# Nanobody edits at the surface of Fusibacter HPr

The target is the phosphocarrier protein HPr from Fusibacter, a small protein of the kind bacteria use to relay phosphate during sugar uptake. The site spans two helical stretches and the loops and strands beside them.

Target sequence: MEKNLILTAEAGFHARPASIFAKKAMEYSGDVTITFEGKEINGKSVMSILTLGAVCDSAITIKVVGEEEALMMDQLVEIVETMK

The binder is a 123-residue nanobody, numbered sequentially along its chain rather than by an antibody scheme.

Starting sequence: QVQLQESGGGLVQAGSSLRLACAATGSIGFIWVMGWYRQAPGKQRGMVAIIDSIGDTIYADSVKGRFTISRDNAKNTVYLQMNSLKPEDTATYYCHALVRRGPRSRAPIRQYWGQGTQVTVSS

Modelled complex:
């Protein structure tokens, strides 16, 4: 399943939220990917997330594929929507 | 182009401390993230510590509580204070930087690596 989100953190997808996101995604046995402006990266990798260069107000797409993907998606969406 | 120059490596006994420095020079732009990675022979390069432009830090679990990363934005320099060194910390330490054109630029992120500095910890 996929979900489109707008980043609201002033520093964008910076080190702290990238670490929180990647750690949560690592708990998941399935695939987690993030797309920004045509660049698709592994959402379980802090360095990969940081290379997106996604700034405040960027539109990103999260893709989750696997068992209980809706539950994982809800958790990842909450991280993005509450990141500072 | 950005150049990264590491310094501060060396040979020390277990339990000792070292402080690494990495200075960025050239057409720097805005350094969004700086950090340290390390690679021992026969192993993959791994993250040690990173610090972003707002001062948030991430550490590898193996170095938490022993290593501290800090950043001097006026000098475009990142430091790694390494305390309570262990033989397992022996590696080449590489400086890494992610650079943008400006704080909110949508231009592609550029990556730069230093040439590495050797840290050897003997028992």
């Amino acid at each position: 399943m996929e979900k489109n989100l707008i980043l609201t953190a002033e520093a964008g997808f910076h080190a702290r939220p990238a670490s929180i996101f990647a750690k949560k995604a690592m708990e998941y046995s399935g695939d987690v990917t993030i797309t920004f402006e045509g660049k698709e990266i592994n959402g379980k990798s802090v360095m990969s997330i940081l290379t997106l260069g996604a700034v405040c107000d960027s539109a990103i797409t999260i893709k989750v594929v696997g068992e209980e993907e809706a539950l994982m998606m809800d958790q990842l969406v909450e991280i993005v929507e509450t990141m500072k | 182009q950005v150049q990264l120059q590491e310094s501060g490596g060396g040979l020390v006994q277990a339990g000792s401390s070292l402080r690494l420095a990495c200075a960025a020079t050239g057409s720097i732009g805005f350094i969004w993230v700086m950090g340290w990675y390390r690679q021992a022979p026969g192993k993959q390069r791994g993250m040690v510590a990173i610090i972003d432009s707002i001062g948030d830090t991430i550490y590898a679990d193996s170095v938490k509580g022993r290593f501290t990363i800090s950043r001097d934005n006026a000098k475009n320099t990142v430091y790694l204070q390494m305390n309570s060194l262990k033989p397992e910390d022996t590696a080449t330490y590489y400086c890494h930087a992610l650079v943008r054109r400006g704080p909110r630029s949508r231009a592609p992120i550029r990556q730069y690596w230093g040439q590495g500095t050797q840290v050897t910890v003997s028992s």

Every structure and effect on binding here is a computed guess, presumably a sensible one, and none has been measured.

On HPr, one helix supplies A15, R16 and S19, just after a loop bearing A11, F13 and H14. Another presents the mostly hydrophobic V46, M47, L50 and T51, then gives way to a loop at G53 to V55. F36, E37 and D57 lie toward the edge.

Each design makes one edit to the parent, meaning the best nanobody so far. Edited positions always belong to the nanobody, and the residues they contact belong to HPr.

## CDR3 along the G53 loop and the edge

The first design is R106→M, replacing an arginine that forms a salt bridge with HPr's E37 and rests against V55. The prediction comes out about level with the parent. Methionine keeps the V55 contact and reaches D57, while nanobody L98 picks up T51. The salt bridge looks dispensable, or else the new contacts offset its loss.

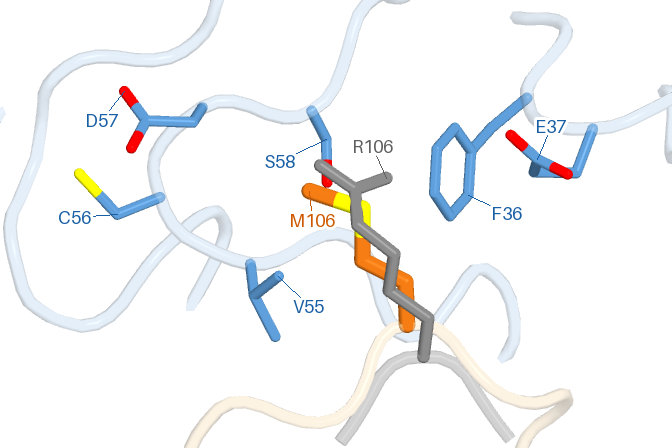
R106→M near HPr's E37, V55 and D57, with the old side chain gray, the new one orange and target residues blue. Dashes in these pictures mark polar contacts in a single prediction; the text goes by what most predictions agree on, which may be fewer bonds.

R106→Y puts an aromatic ring in place of that same arginine, the partner of E37 and V55. Again no real change is expected. Tyrosine lies against F36, E37 and V55, so this edge seems to accept quite different side chains. The starting design remains the parent.

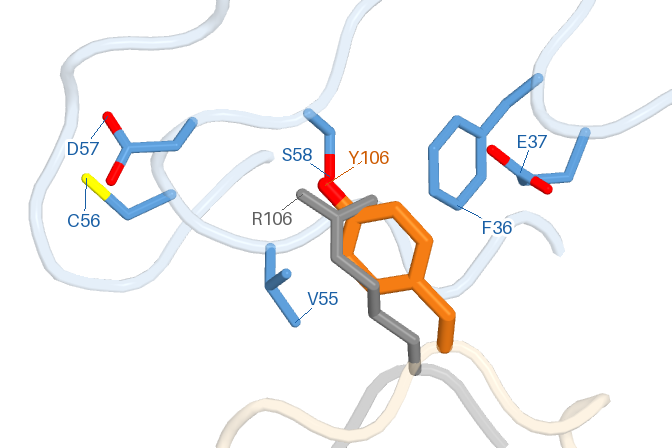
R106→Y beside HPr's F36, E37 and V55.

Next is R100→K, where the arginine leans on HPr's G53 and hydrogen-bonds to its backbone. This edit is expected to help, and it is carried forward. Lysine keeps the hydrogen bond with less contact against G53, and the neighbors shift. Nanobody W32 trades its packing with H14 and L50 for a hydrogen bond to the L50 backbone, and nanobody R106 leaves V55. The nanobody's I50 and L98 gain M47 and T51, respectively. Perhaps the slimmer charged tip lets the surfaces settle together better.

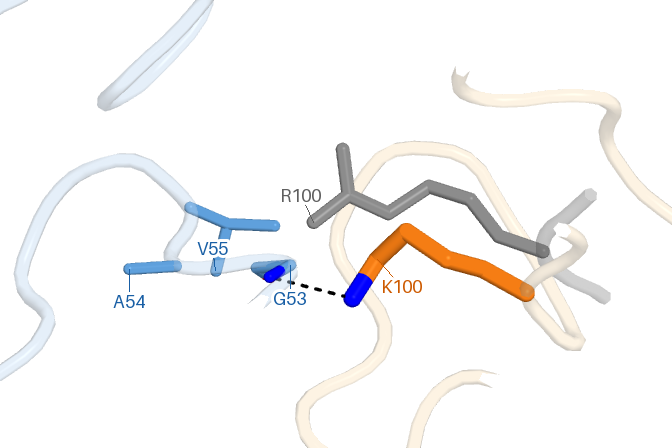
R100→K next to HPr's G53, A54 and V55.

## CDR2 at the H14 patch, and CDR3 beside V55

D56→G removes a CDR2 side chain that hydrogen-bonds to HPr's H14 and touches R16. The design ties with its parent in the prediction and is not kept. Glycine only grazes A15, which suggests that the aspartate's contacts add little on balance.

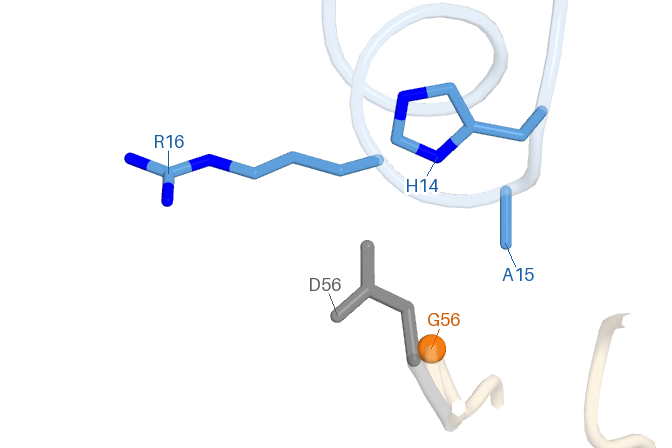
D56→G opposite HPr's H14, A15 and R16.

In CDR3, S105→W swaps a serine that just brushes HPr's V55 for the largest side chain available. It comes out behind in the prediction. Tryptophan does make fuller contact with V55, but nanobody I50 loses M47. Bulk at the rim may be nudging the binder away from a better fit elsewhere.

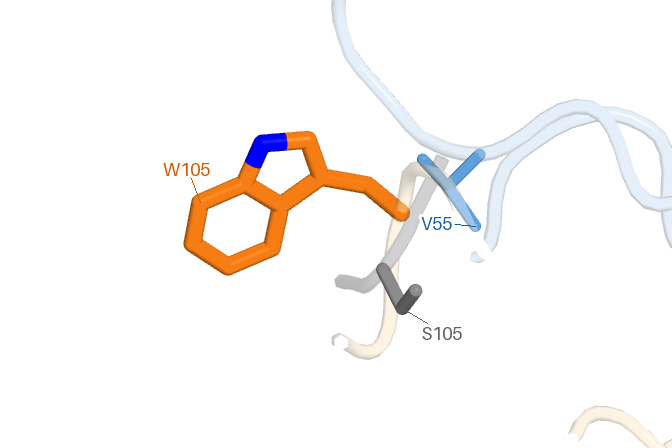
S105→W alongside HPr's V55.

Back in CDR2, I58→R changes an isoleucine that sits against A15 and S19 on the HPr helix. The edit is expected to hurt badly. Arginine hydrogen-bonds to S19 and reaches V46, but leaves A15. HPr's M47 also changes partners, losing nanobody I50 and gaining the nanobody's H96 and W113. A long, charged chain probably suits this largely nonpolar spot poorly, and a new hydrogen bond does not make up for that.

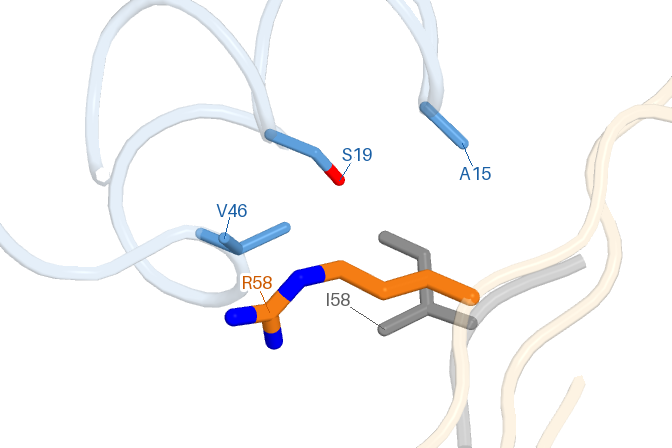
I58→R among HPr's A15, S19 and V46.

## The L50 helix and the residues around H14

L98→M alters a CDR3 leucine resting on HPr's L50 and T51. The design comes out ahead in the prediction and becomes the parent, which now carries K100 and M98. Methionine touches the same residues, so the contacts alone do not explain the gain. Its unbranched, flexible chain may follow the helix surface more closely while staying hydrophobic.

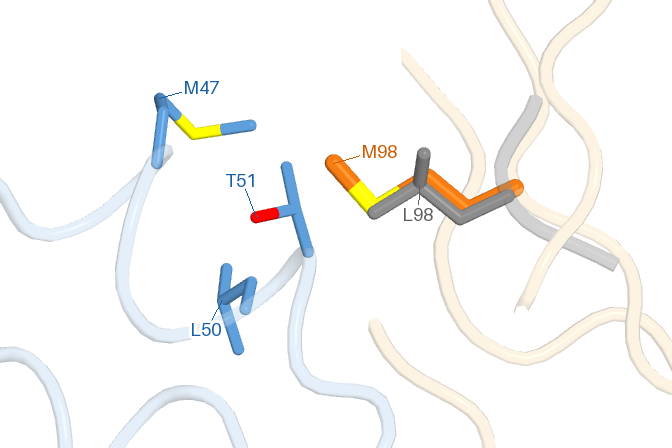
L98→M facing HPr's M47, L50 and T51.

D52→T targets a CDR2 aspartate that hydrogen-bonds to H14 and to the backbone of A15, while also lying against A15. Here the prediction falls far behind the parent. Threonine still touches A15 but makes neither hydrogen bond, and nanobody W32 loses F13. A15 sits at the start of a helix, where exposed backbone NH groups often welcome a carboxylate. A short hydroxyl side chain is probably a poor substitute.

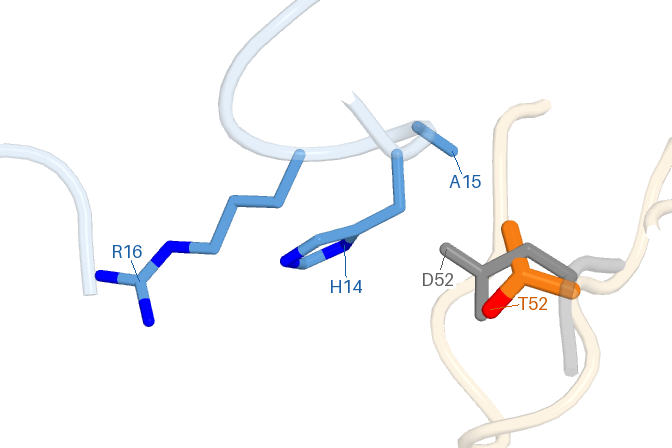
D52→T at HPr's H14, A15 and R16.

D56→G now returns on the updated parent, where the aspartate has a salt bridge with R16 as well as its hydrogen bond to H14. Predicted binding is once more about unchanged, and D56 stays. Glycine has only a glancing contact with A15. So although these two aspartates both reach H14, the one at 52 appears to matter much more than the one at 56.

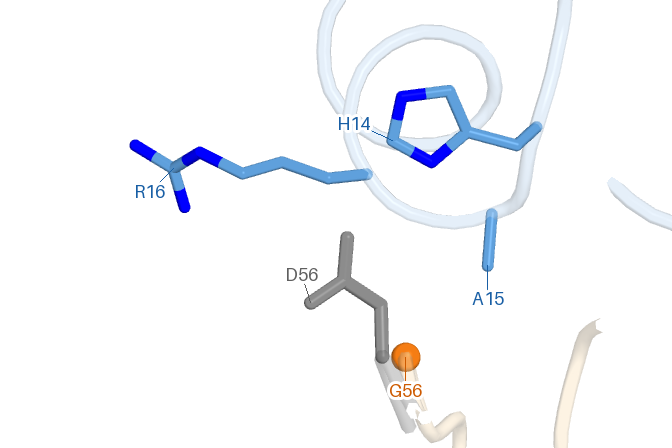
D56→G on the updated parent, near HPr's H14, A15 and R16.

## CDR1 and CDR3 around the G53 loop

W32→R replaces the CDR1 tryptophan that contacts HPr's F13 and G53 and hydrogen-bonds to the L50 backbone. This is expected to hurt a great deal. Arginine bonds to the backbones of A11 and A54 instead. Elsewhere, nanobody V33 loses L50, nanobody D52 loses its bond to H14, and nanobody I109 loses T51. The nanobody's R104 gains a salt bridge with E10, but its K64 comes close to HPr's similarly charged K23. The broad indole ring seems to hold the surrounding interface in register, which a flexible charged chain cannot do.

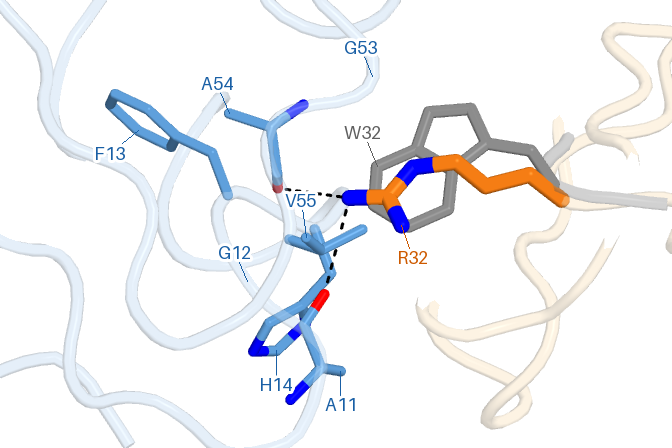
W32→R among HPr's A11, F13, H14, G53 and A54.

R104→Y edits a CDR3 arginine that paired with HPr's D57 in the starting design but only skims V55 in this parent. It is expected neither to help nor to hurt, and is left out. Tyrosine makes only faint contact with E10 and V55, as one would expect at a peripheral position.

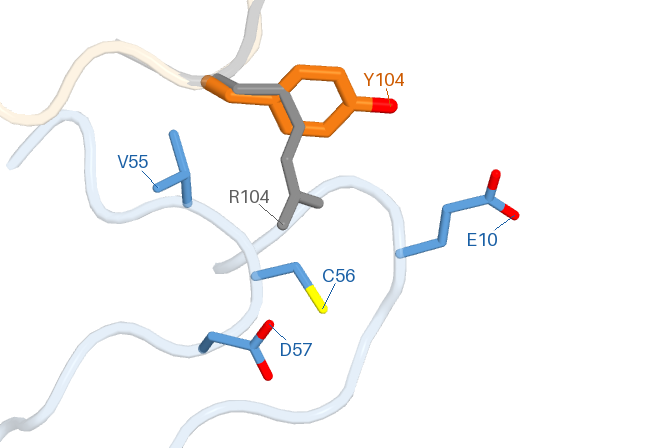
R104→Y near HPr's E10, V55 and D57.

K100→Q takes the charge off the lysine that hydrogen-bonds to the G53 backbone. The prediction puts it behind the parent. Glutamine makes the same backbone bond, so the contacts offer no direct explanation. A charged donor may simply be a stronger partner for the backbone carbonyl than a neutral amide is.

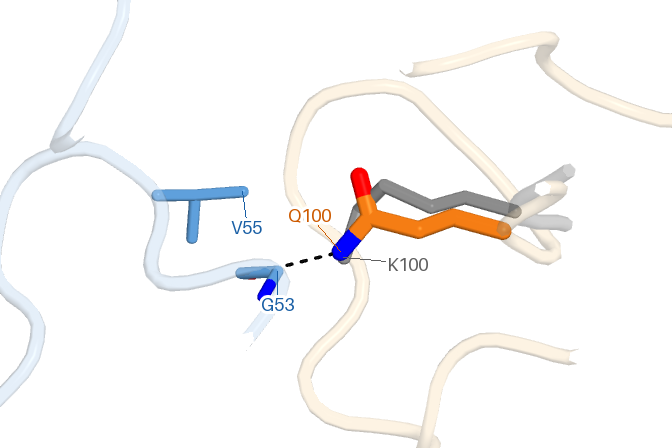
K100→Q by HPr's G53 and V55.

W32→Y tries a smaller aromatic ring in place of the tryptophan that touches F13 and G53 and bonds to the L50 backbone. The design comes out far behind in the prediction. Tyrosine hydrogen-bonds to the F13 backbone but keeps none of the original contacts. Nanobody V33 loses L50, nanobody I50 loses M47, and nanobody D52 loses its H14 bond, although the nanobody's H96 and R106 gain M47 and V55. Aromatic character alone appears insufficient. Tryptophan's size and the placement of its ring NH probably both count.

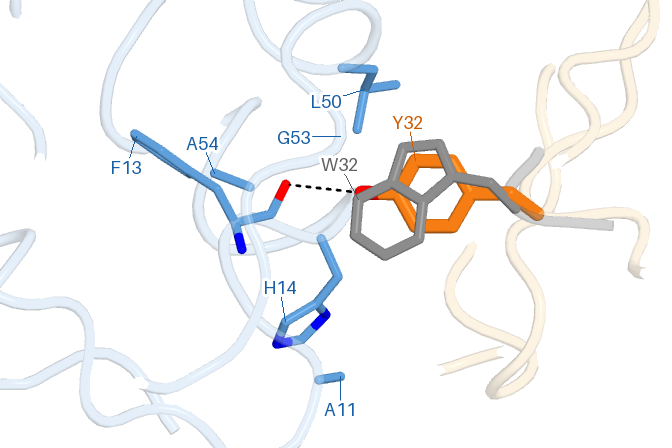
W32→Y surrounded by HPr's F13, H14, L50 and G53.

## The H14 patch and the G53 backbone

D56→M puts a hydrophobic chain where aspartate bonds to H14 and pairs with R16. The edit is expected to hurt. Methionine merely lies against R16. Glycine gives up the same polar contacts at no apparent cost, so their loss is unlikely to be the whole reason. More plausibly, a long nonpolar chain fits badly beside these polar residues.

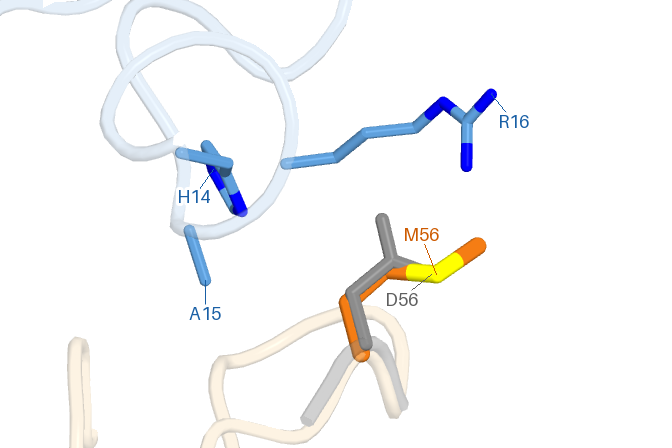
D56→M opposite HPr's H14, A15 and R16.

K100→R restores the original arginine, now with M98 present, in place of the lysine bonded to the G53 backbone. It comes out behind in the prediction. Arginine keeps the bond and again presses against G53, so extra contact is no guarantee of improvement. Taken with the glutamine design, this suggests a preference for a positive charge on a compact tip.

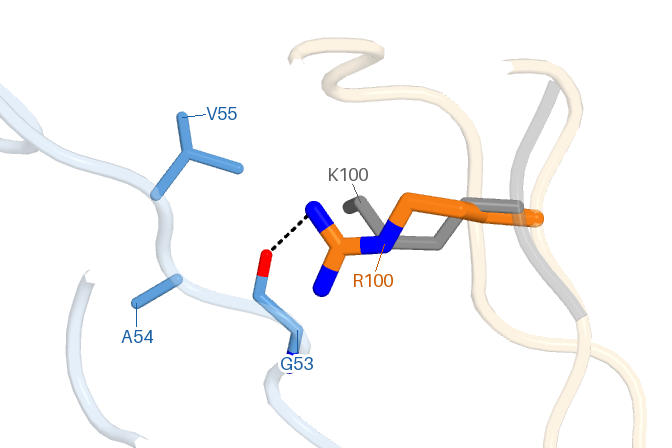
K100→R next to HPr's G53, A54 and V55.

D52→Y installs a large ring in place of the aspartate that bonds to H14 and the A15 backbone. The predicted result is far behind the parent. The nanobody cannot be placed on HPr with confidence, so there are no new contacts to interpret. Like threonine, tyrosine lacks the carboxylate, and its bulk may also crowd the start of the helix.

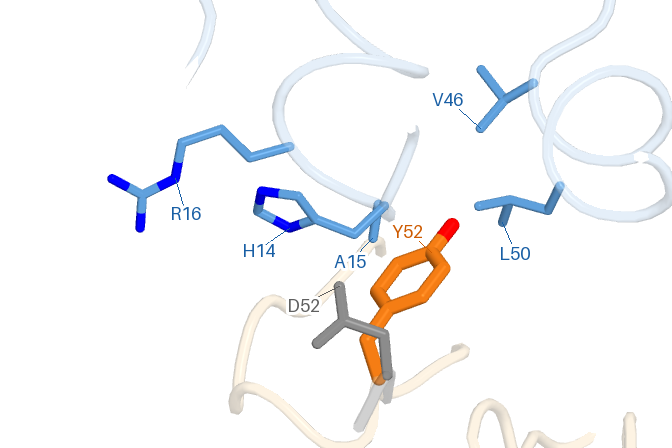
D52→Y laid onto the parent's pose, with HPr's H14, A15, R16, V46 and L50.

## The A15 helix and the D57 edge

I58→L changes the branching of an isoleucine that, in this parent, contacts A15. The two come out roughly even in the prediction, and isoleucine stays. Leucine touches A15 and S19. Set beside the arginine design, this suggests that a medium-sized hydrophobic chain matters more here than its exact shape.

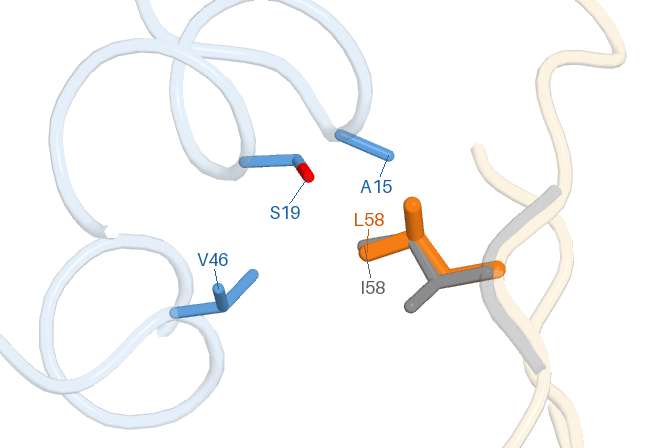
I58→L against HPr's A15, S19 and V46.

R106→K edits an arginine that now hydrogen-bonds to the backbone of HPr's D57. This design is expected to help and is adopted. Lysine keeps that bond and adds contact with F36, possibly through its hydrocarbon stem. Tyrosine also reached F36 without a gain, though on an earlier parent, so the benefit may come from combining that contact with the backbone bond.

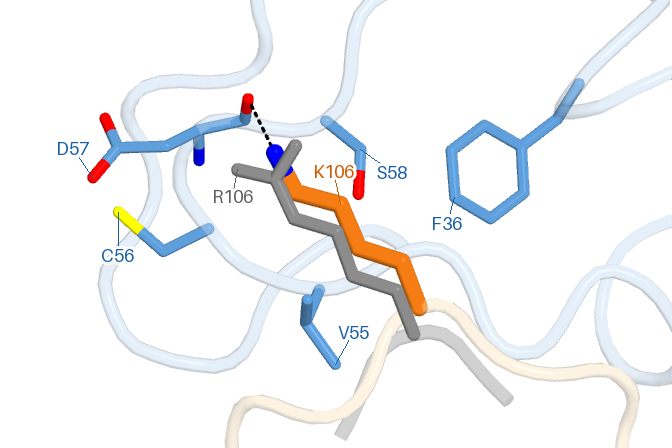
R106→K near HPr's F36, V55 and D57.

## What HPr wants from a binder

The best design overall carries R100→K, L98→M and R106→K. It comes out far ahead of the start in the prediction, with a confidently modelled interface.

Final sequence: QVQLQESGGGLVQAGSSLRLACAATGSIGFIWVMGWYRQAPGKQRGMVAIIDSIGDTIYADSVKGRFTISRDNAKNTVYLQMNSLKPEDTATYYCHAMVKRGPRSKAPIRQYWGQGTQVTVSS

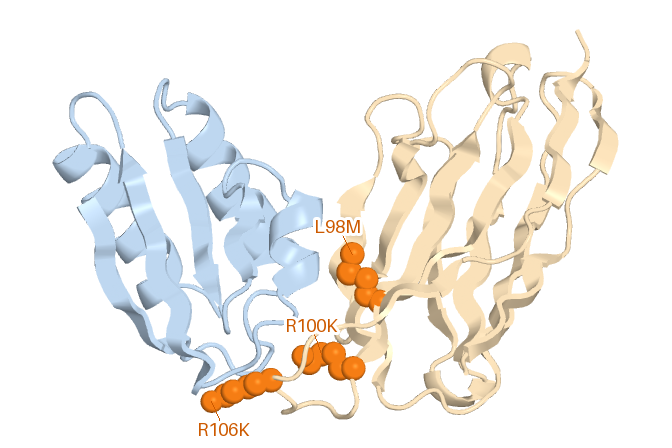
The final complex, with HPr pale blue, the nanobody pale orange and side chains that differ from the start as orange spheres.

The predictions favor keeping two nanobody anchors: tryptophan at 32, against F13 and G53 and bonded to the L50 backbone, and aspartate at 52, bonded to H14 and the A15 backbone. Every replacement tried at either position is expected to hurt badly.

Over HPr's helices, they favor hydrophobic side chains: methionine at 98 for L50 and T51, and isoleucine or leucine at 58 for A15. The nanobody's V33, I50 and I109 also contact the L50 helix, though none was edited. At 100 and 106, lysine is preferred to arginine for reaching the backbones of G53 and D57.

Position 104 tolerates tyrosine, and position 56 accepts aspartate or glycine. Beyond disturbing the anchors, the predictions argue against arginine at 58, methionine at 56, arginine or glutamine at 100, and tryptophan at 105.